The surface this binder must cover belongs to adenosylcobinamide kinase from Cyanophyceae, and it is a varied one. Parts of it are greasy, parts carry charge, and much of it is built from loops that sit between helices and strands. A good binder has to answer each part with suitable chemistry. The binder here is a 66-residue minibinder, changed by one or a few substitutions at a time. Every structure and every binding effect described below comes from computation; none has been measured in a laboratory.

Target sequence: MSAVSTSTLGSDRAIILVTGPASSGKSEFAEAIAHQSPYSVTYVATAQTNPEDAEWQAKIAAHQARRPATWQTTHIPLALGEFMATTRANHCYLIDALGTWVANDLESLDEDWSTRVELFVNALNDCPGQIIIVAEEVGWGLVPPYPLGRLFRDRLGRLTQQVSGVATQVYLVTGGYALPLHKLGIPVG

Starting binder sequence: SLPSRVILIPARKEDVHSHADAMRVARAYLRDHDTGHRPEDLEEVHIVGEDGDYYTLALFPAPPRQ

Here is the predicted structure of the unmutated complex.
Amino acid sequence: MSAVSTSTLGSDRAIILVTGPASSGKSEFAEAIAHQSPYSVTYVATAQTNPEDAEWQAKIAAHQARRPATWQTTHIPLALGEFMATTRANHCYLIDALGTWVANDLESLDEDWSTRVELFVNALNDCPGQIIIVAEEVGWGLVPPYPLGRLFRDRLGRLTQQVSGVATQVYLVTGGYALPLHKLGIPVG
Amino acid sequence: SLPSRVILIPARKEDVHSHADAMRVARAYLRDHDTGHRPEDLEEVHIVGEDGDYYTLALFPAPPRQ
């Protein structure tokens, strides 16, 4: 039995950020944390989907079949801060993922985006329950040559730092291991 | 609300093992779906999510032609 689950949700309130590159196992790690919660779990899907796209529907169906029937799913592509303000004690939320949330609103002006982030981070900091957040690490690759790609990388990286600032635990999942950055690192903010 | 110029698509992980794969899958999607963008206008793709056998790709097309 790995120690991943036994120490992670030891409190009724937790804000846990799970970050890592594609194919690292970070989603499986985050789901394993949620599985150990004694409370009901709500999966918070942030991807903006197309109900008329058969491949989107196939992905959604496969996702549902893979998770426990007792988990609820809600779709919050844009209003994540507003949603966080409604979260409850004695409940666990798995937010998957910040990258898709950033992508959904990438064309917003910087000031509007900053306001949306502030609303989310403040609401997150005040949440009474267990919150698990997945964020793709995209900053270690080459700098994108195109403006929207650079904006995406910069916004996701900055958002991830802000979430880390209110998180009770931060994990980097890479190479088959989850590294507890909150125990190993020095906060930079 | 107006459609975002950034497009999110699902992709099977078995089809994406490199950046080149991601671009190929994304260009095929743009060819096969009426998104208002042509495959040759695709500038960049990022993996922005993953779940089970799927990635979610964010497609970053060039600005619309004049």

On the target, the loop residues P21, A22 and S23 lead into K26 and S27, part of the phosphate-binding loop typical of nucleotide-binding proteins. Acidic E136 is on a nearby strand. Elsewhere, L106, L148 and F152 offer a hydrophobic area, while D53, E55, K59, H63 and R66 offer charged or polar groups. The binder contributes a helix and three strands, numbered here in sequence order. The model does not place the starting binder reliably on the target, so its individual contacts cannot be read. This starting binder is the first baseline, and each variant is compared with the baseline of the moment.

The first variant carries three substitutions: I9L on the binder's first strand, E50Q on its second strand, and G52A in the loop that follows. I9L keeps a hydrophobic side chain, E50Q removes a negative charge, and G52A adds a methyl group. What any of the old residues touches is unknown. The calculation disfavors the combination, and the baseline is unchanged. The variant has no reliable placement either, so the contacts offer no explanation, and the three effects cannot be separated.

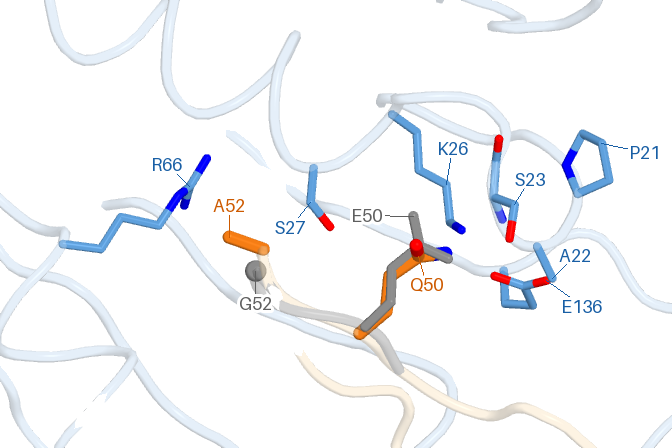
Substitutions E50Q and G52A, with old side chains in gray, new ones in orange, and target residues P21, A22, S23, K26, S27, R66 and E136 in blue. Dashes in these pictures mark polar contacts in a single prediction; the text goes by what most predictions agree on, which may be fewer bonds.

The next variant tests a single hydroxyl group. Y55F, on the binder's third strand, keeps the aromatic ring and removes the polar tip. The contacts of Y55 in the baseline are again unreadable. The substitution is predicted to be neutral, so Y55 stays. In the variant, F55 makes only slight contact with the target's A22 and S23. One inference is that the hydroxyl adds little in this version of the binder.

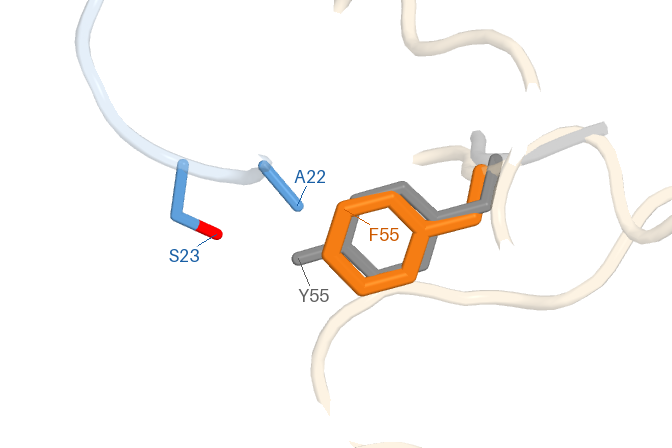
Substitution Y55F beside target residues A22 and S23.

Three substitutions arrive together in the following variant: E43F on the second strand, and Y55Q and F60E on the third. The first replaces a charge with an aromatic ring, while the other two replace aromatic rings with polar or charged groups. No dependable contacts are known for the old residues. This is a poorer predicted binder than the baseline, which is kept. The new side chains have no trustworthy placement, so the result cannot be assigned to any one of them or explained by contacts.

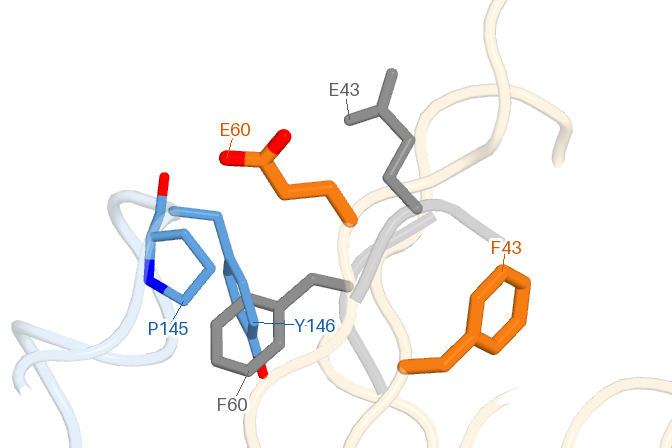
Substitutions F60E and E43F, with the old binder laid onto the new pose, near target residues P145 and Y146.

Position 60 is now changed alone, by F60M. It lies on the third strand, and what F60 touches in the baseline cannot be read. Methionine is also hydrophobic, but it is flexible and has no ring. The variant is predicted to bind better, and it becomes the new baseline. M60 rests against the target's L106, L148 and F152. A likely reason is that a flexible hydrophobic side chain suits this greasy patch.

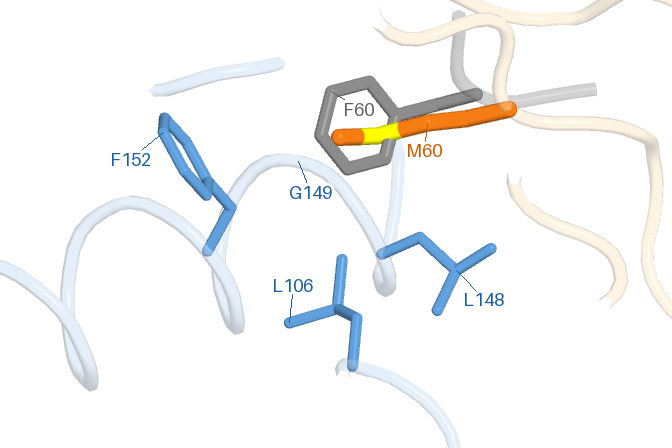
Substitution F60M at target residues L106, L148, G149 and F152.

With contacts now readable, H46F can be judged in more detail. In the baseline, H46 on the second strand lies against the target's P144 and G149. Is a larger hydrophobic ring an improvement here? H46F is favored by the calculation, so F46 is carried forward. The new ring keeps both contacts and adds V138 and F152. Elsewhere, the binder's I47 now meets A22, and the backbone of E50 hydrogen-bonds to S27, though E50 also sits near the like-charged E28. In exchange, Y29 loses its contact with D53, and E44 loses its contact with P145 and its hydrogen bond to the backbone of Y146. The gain probably reflects a good match between an aromatic side chain and hydrophobic neighbors.

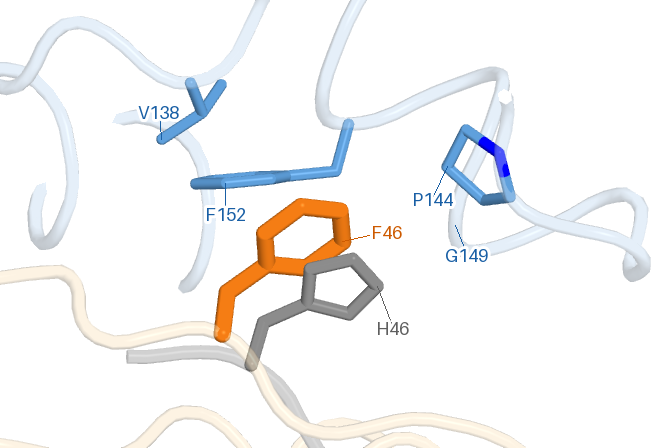
Substitution H46F at target residues V138, P144, G149 and F152.

E50K reverses a charge on the second strand. In the baseline, the side chain of E50 hydrogen-bonds to the backbone of the target's S23, while the backbone of E50 bonds to S27. The nearby E28 has the same negative charge as E50, so a lysine might look attractive. Instead, the substitution is predicted to be strongly deleterious, and E50 remains. The model no longer finds a reliable placement, so there are no new contacts to compare. One plausible reason is that a positive side chain is poorly suited to a site close to the target's K26.

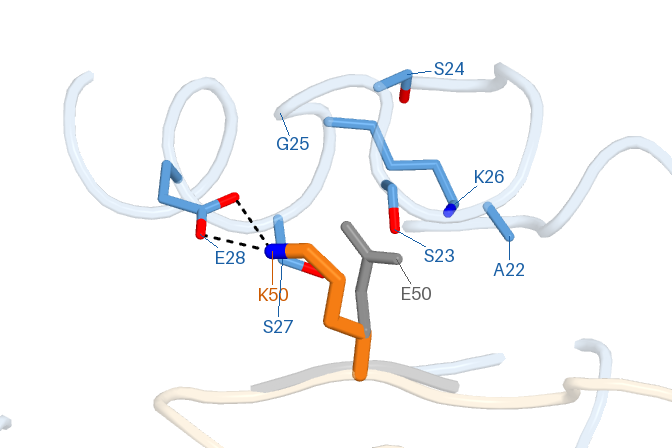
Substitution E50K near target residues A22, S23, S24, G25, K26, S27 and E28.

Next to it, I47Y replaces a mid-sized hydrophobic residue with a large aromatic one. I47 rests on the target's A22. The variant is predicted to bind worse, so I47 is retained. Y47 actually reaches more of the target, touching A22, E136 and V138, and new contacts appear from E44 to Y146, V48 to A103 and T56 to T100. Yet on the first strand, R5 loses E107, V6 loses L106 and L8 loses A47. The added bulk may cost more in these other contacts than it gains locally.

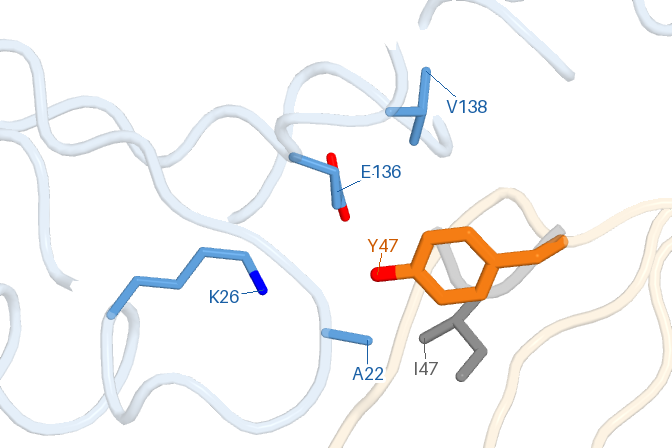
Substitution I47Y near target residues A22, K26, E136 and V138.

S4M is a test near the start of the binder, in the loop before the first strand. The small, polar S4 has only light contact with the target's A103, N104, L106 and E107. Replacing it with a longer hydrophobic side chain is predicted to be neutral, and the baseline does not change. M4 settles on no lasting partner, although V6 gains a contact with A103. Extra length seems to bring no clear benefit when the side chain finds nowhere to rest.

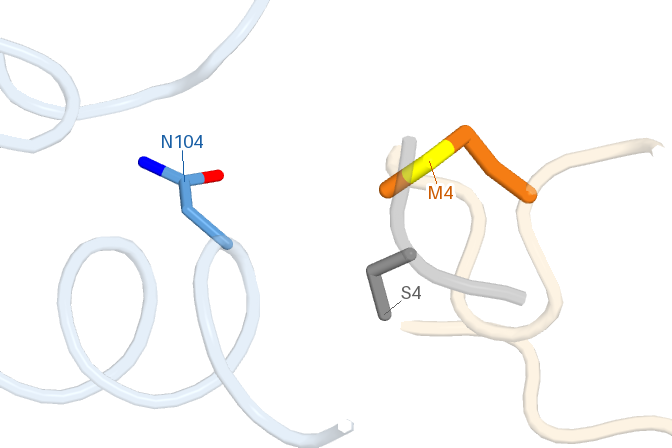
Substitution S4M near target residue N104, with the old binder laid onto the new pose.

A58P places a proline on the third strand. A58 itself does little at the interface, just grazing the target's A103. Even so, the variant is a far poorer predicted binder, and A58 is kept. It has no dependable placement. Proline lacks the backbone hydrogen that strands use in pairing, so a disturbed strand is a more likely cause than the loss of one light contact.

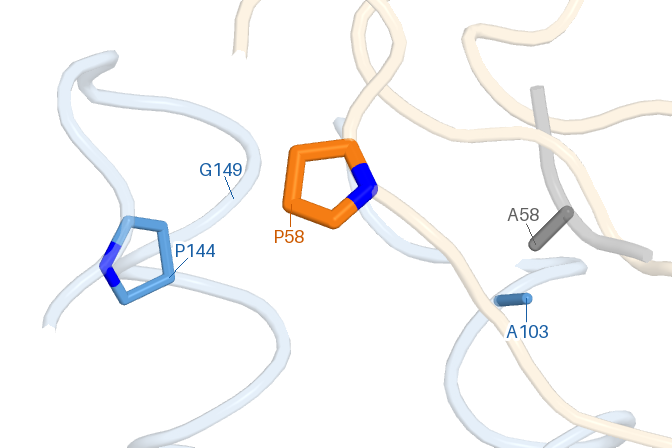
Substitution A58P near target residues A103, P144 and G149, with the variant laid onto the earlier design's pose.

G49A adds one methyl group to the second strand. G49 lightly touches the target's E136 in the baseline. The calculation favors the alanine, and this variant becomes the baseline. A49 makes light contact with D96, A97 and T100 instead. Away from the substitution, Y29 again lies against D53, and the binder's D51 forms a salt bridge with K59. A small side chain may be enough to use the space here without crowding it.

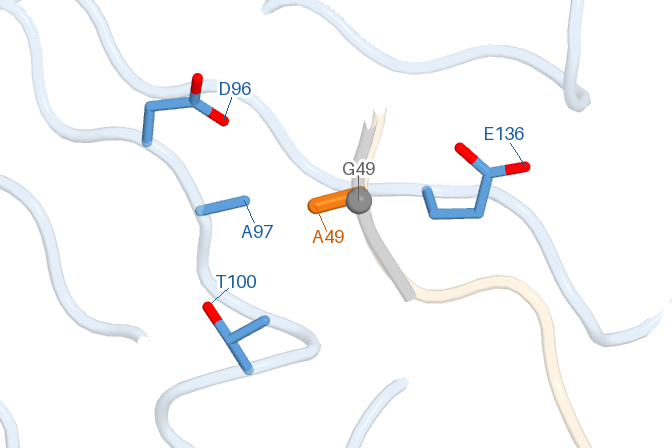
Substitution G49A near target residues D96, A97, T100 and E136.

Position 47 returns with I47K, which exchanges a hydrophobic side chain for a long, positively charged one. I47 still rests on the target's A22. This substitution is predicted to be deleterious by a large margin, so the baseline keeps I47. The model gives no reliable placement for the variant, and with no contacts to read, the cause remains open.

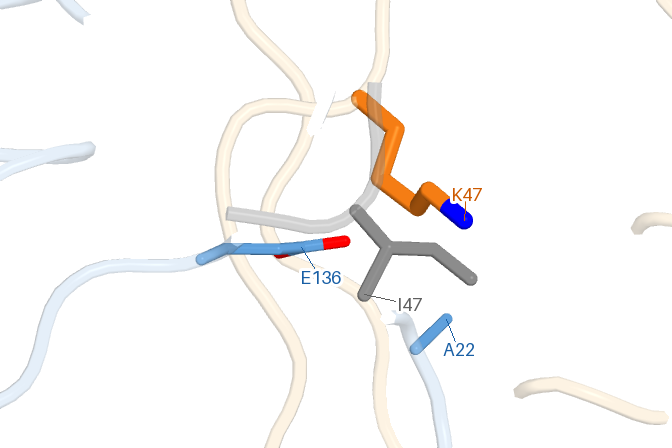
Substitution I47K near target residues A22 and E136.

On the binder's helix, Y29M removes both an aromatic ring and a hydroxyl group. Y29 lies against the target's D53 and hydrogen-bonds to it. The methionine variant is predicted to bind worse, and Y29 stays. M29 has no lasting contact with the target. The likely reason is simple: methionine cannot replace the hydrogen bond made to an acidic residue.

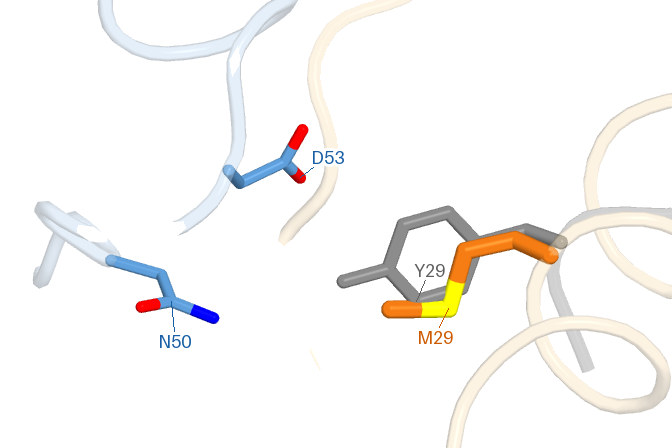
Substitution Y29M near target residues N50 and D53.

Now three substitutions are combined: S4P in the loop before the first strand, I47K on the second strand, and P61L on the third. In the baseline, S4 has light contact with the target's A103, N104, L106 and E107, I47 rests on A22, and P61 has no lasting contact. I47K has already been tested alone, which makes this a good point to pause and guess. The combination is a far better predicted binder, and all three substitutions enter the baseline. P4 just touches E107, K47 rests on A22, and L61 lightly meets L148. V6 gains A103 and L148, while R5 loses its salt bridge with E107. Added hydrophobic contact around L148 may help, but this variant cannot show which substitution matters.

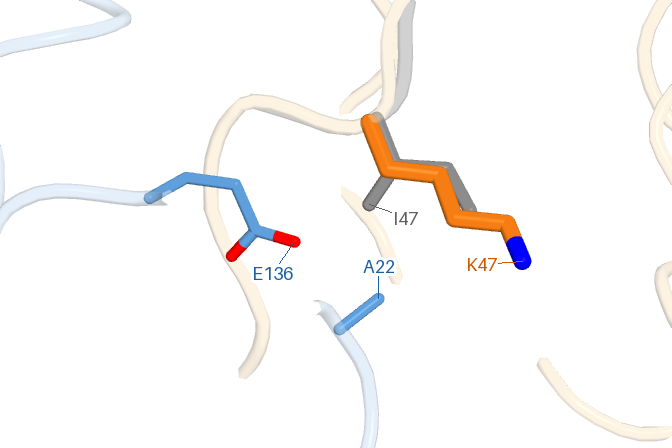
Substitution I47K, from the variant that also carries S4P and P61L, near target residues A22 and E136.

M60F restores the original phenylalanine in this changed binder. M60 lies against the target's L106, L148 and F152. The reversal is disfavored by the calculation, so M60 remains. F60 keeps all three contacts and adds G149, which shows that a longer list of contacts does not guarantee better predicted binding. The rigid ring may simply fit this patch less well than flexible methionine.

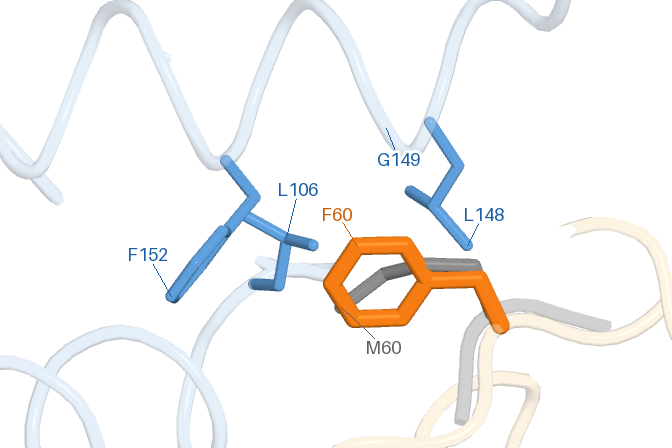
Substitution M60F at target residues L106, L148, G149 and F152.

K47I likewise restores an original residue, this time at position 47 alone. K47 rests on the target's A22. The change is predicted to be neutral, and the baseline keeps K47. I47 makes the same contact with A22, which fits the similar result. It also suggests that, in this binder, lysine at 47 is not the main source of the combined variant's gain.

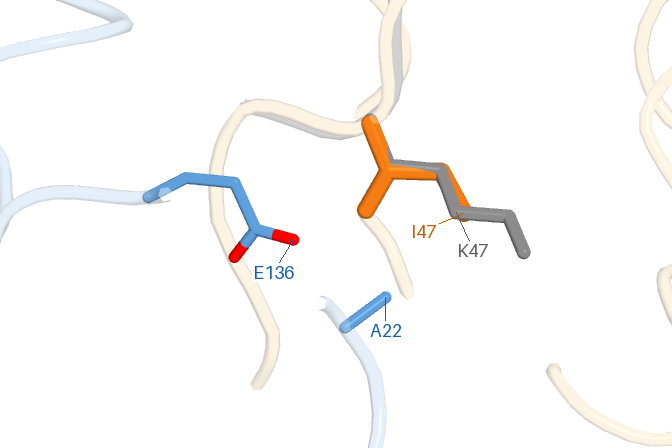
Substitution K47I near target residues A22 and E136.

The best design overall is therefore the baseline with F60M, H46F, G49A, S4P, I47K and P61L. It is a far better predicted binder than the starting design, and the model now places it with confidence.

Final binder sequence: SLPPRVILIPARKEDVHSHADAMRVARAYLRDHDTGHRPEDLEEVFKVAEDGDYYTLALMLAPPRQ

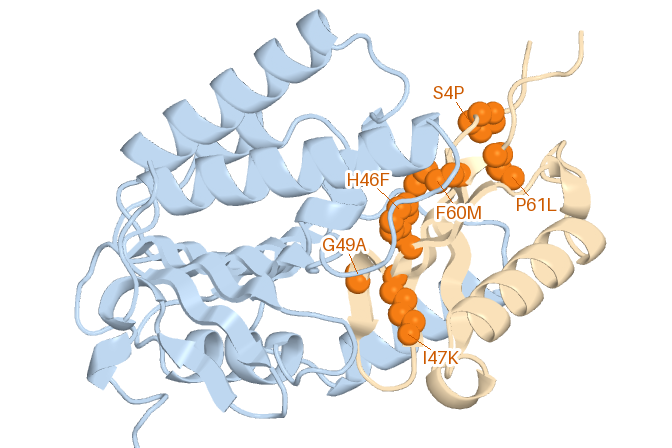
The whole final complex, with the target in pale blue, the binder in pale orange, and side chains that differ from the start shown as orange spheres.

What does this target want from a binder? At its hydrophobic area, the predictions favor M60 against L106, L148 and F152, and F46 against V138, P144, G149 and F152. V6 supports the same region through A103, L106 and L148. Position 60 calls for a flexible hydrophobic side chain: phenylalanine is disfavored when it replaces methionine, and glutamate appears only in an unsuccessful combination.

Near the phosphate-binding loop, the predictions favor an acidic residue at position 50. In the final model, E50 forms a salt bridge with K26, its side chain hydrogen-bonds to the backbone of S23, and its own backbone bonds to S27. Lysine there is strongly disfavored. Glutamine was tested only alongside other changes, so its own effect is unknown. At position 55, tyrosine and phenylalanine are predicted to be about equal, though Y55 does hydrogen-bond to S23 in the final model.

Around the charged edge, a residue that can hydrogen-bond to D53 is useful at position 29, where tyrosine outperforms methionine in the calculation. D51 complements this with a salt bridge to R66.

Some positions need restraint. Position 49 favors small alanine over glycine. Position 47 accepts isoleucine or lysine in the final binder, but lysine fails in an earlier one and bulky tyrosine is disfavored, so its best residue depends on the rest of the design. Proline at position 58 is best avoided. The separate contributions of P4 and L61 remain unresolved. Overall, the predictions favor hydrophobic side chains of the right shape on the greasy patch, negative charge near K26, and strands left free of disruptive residues.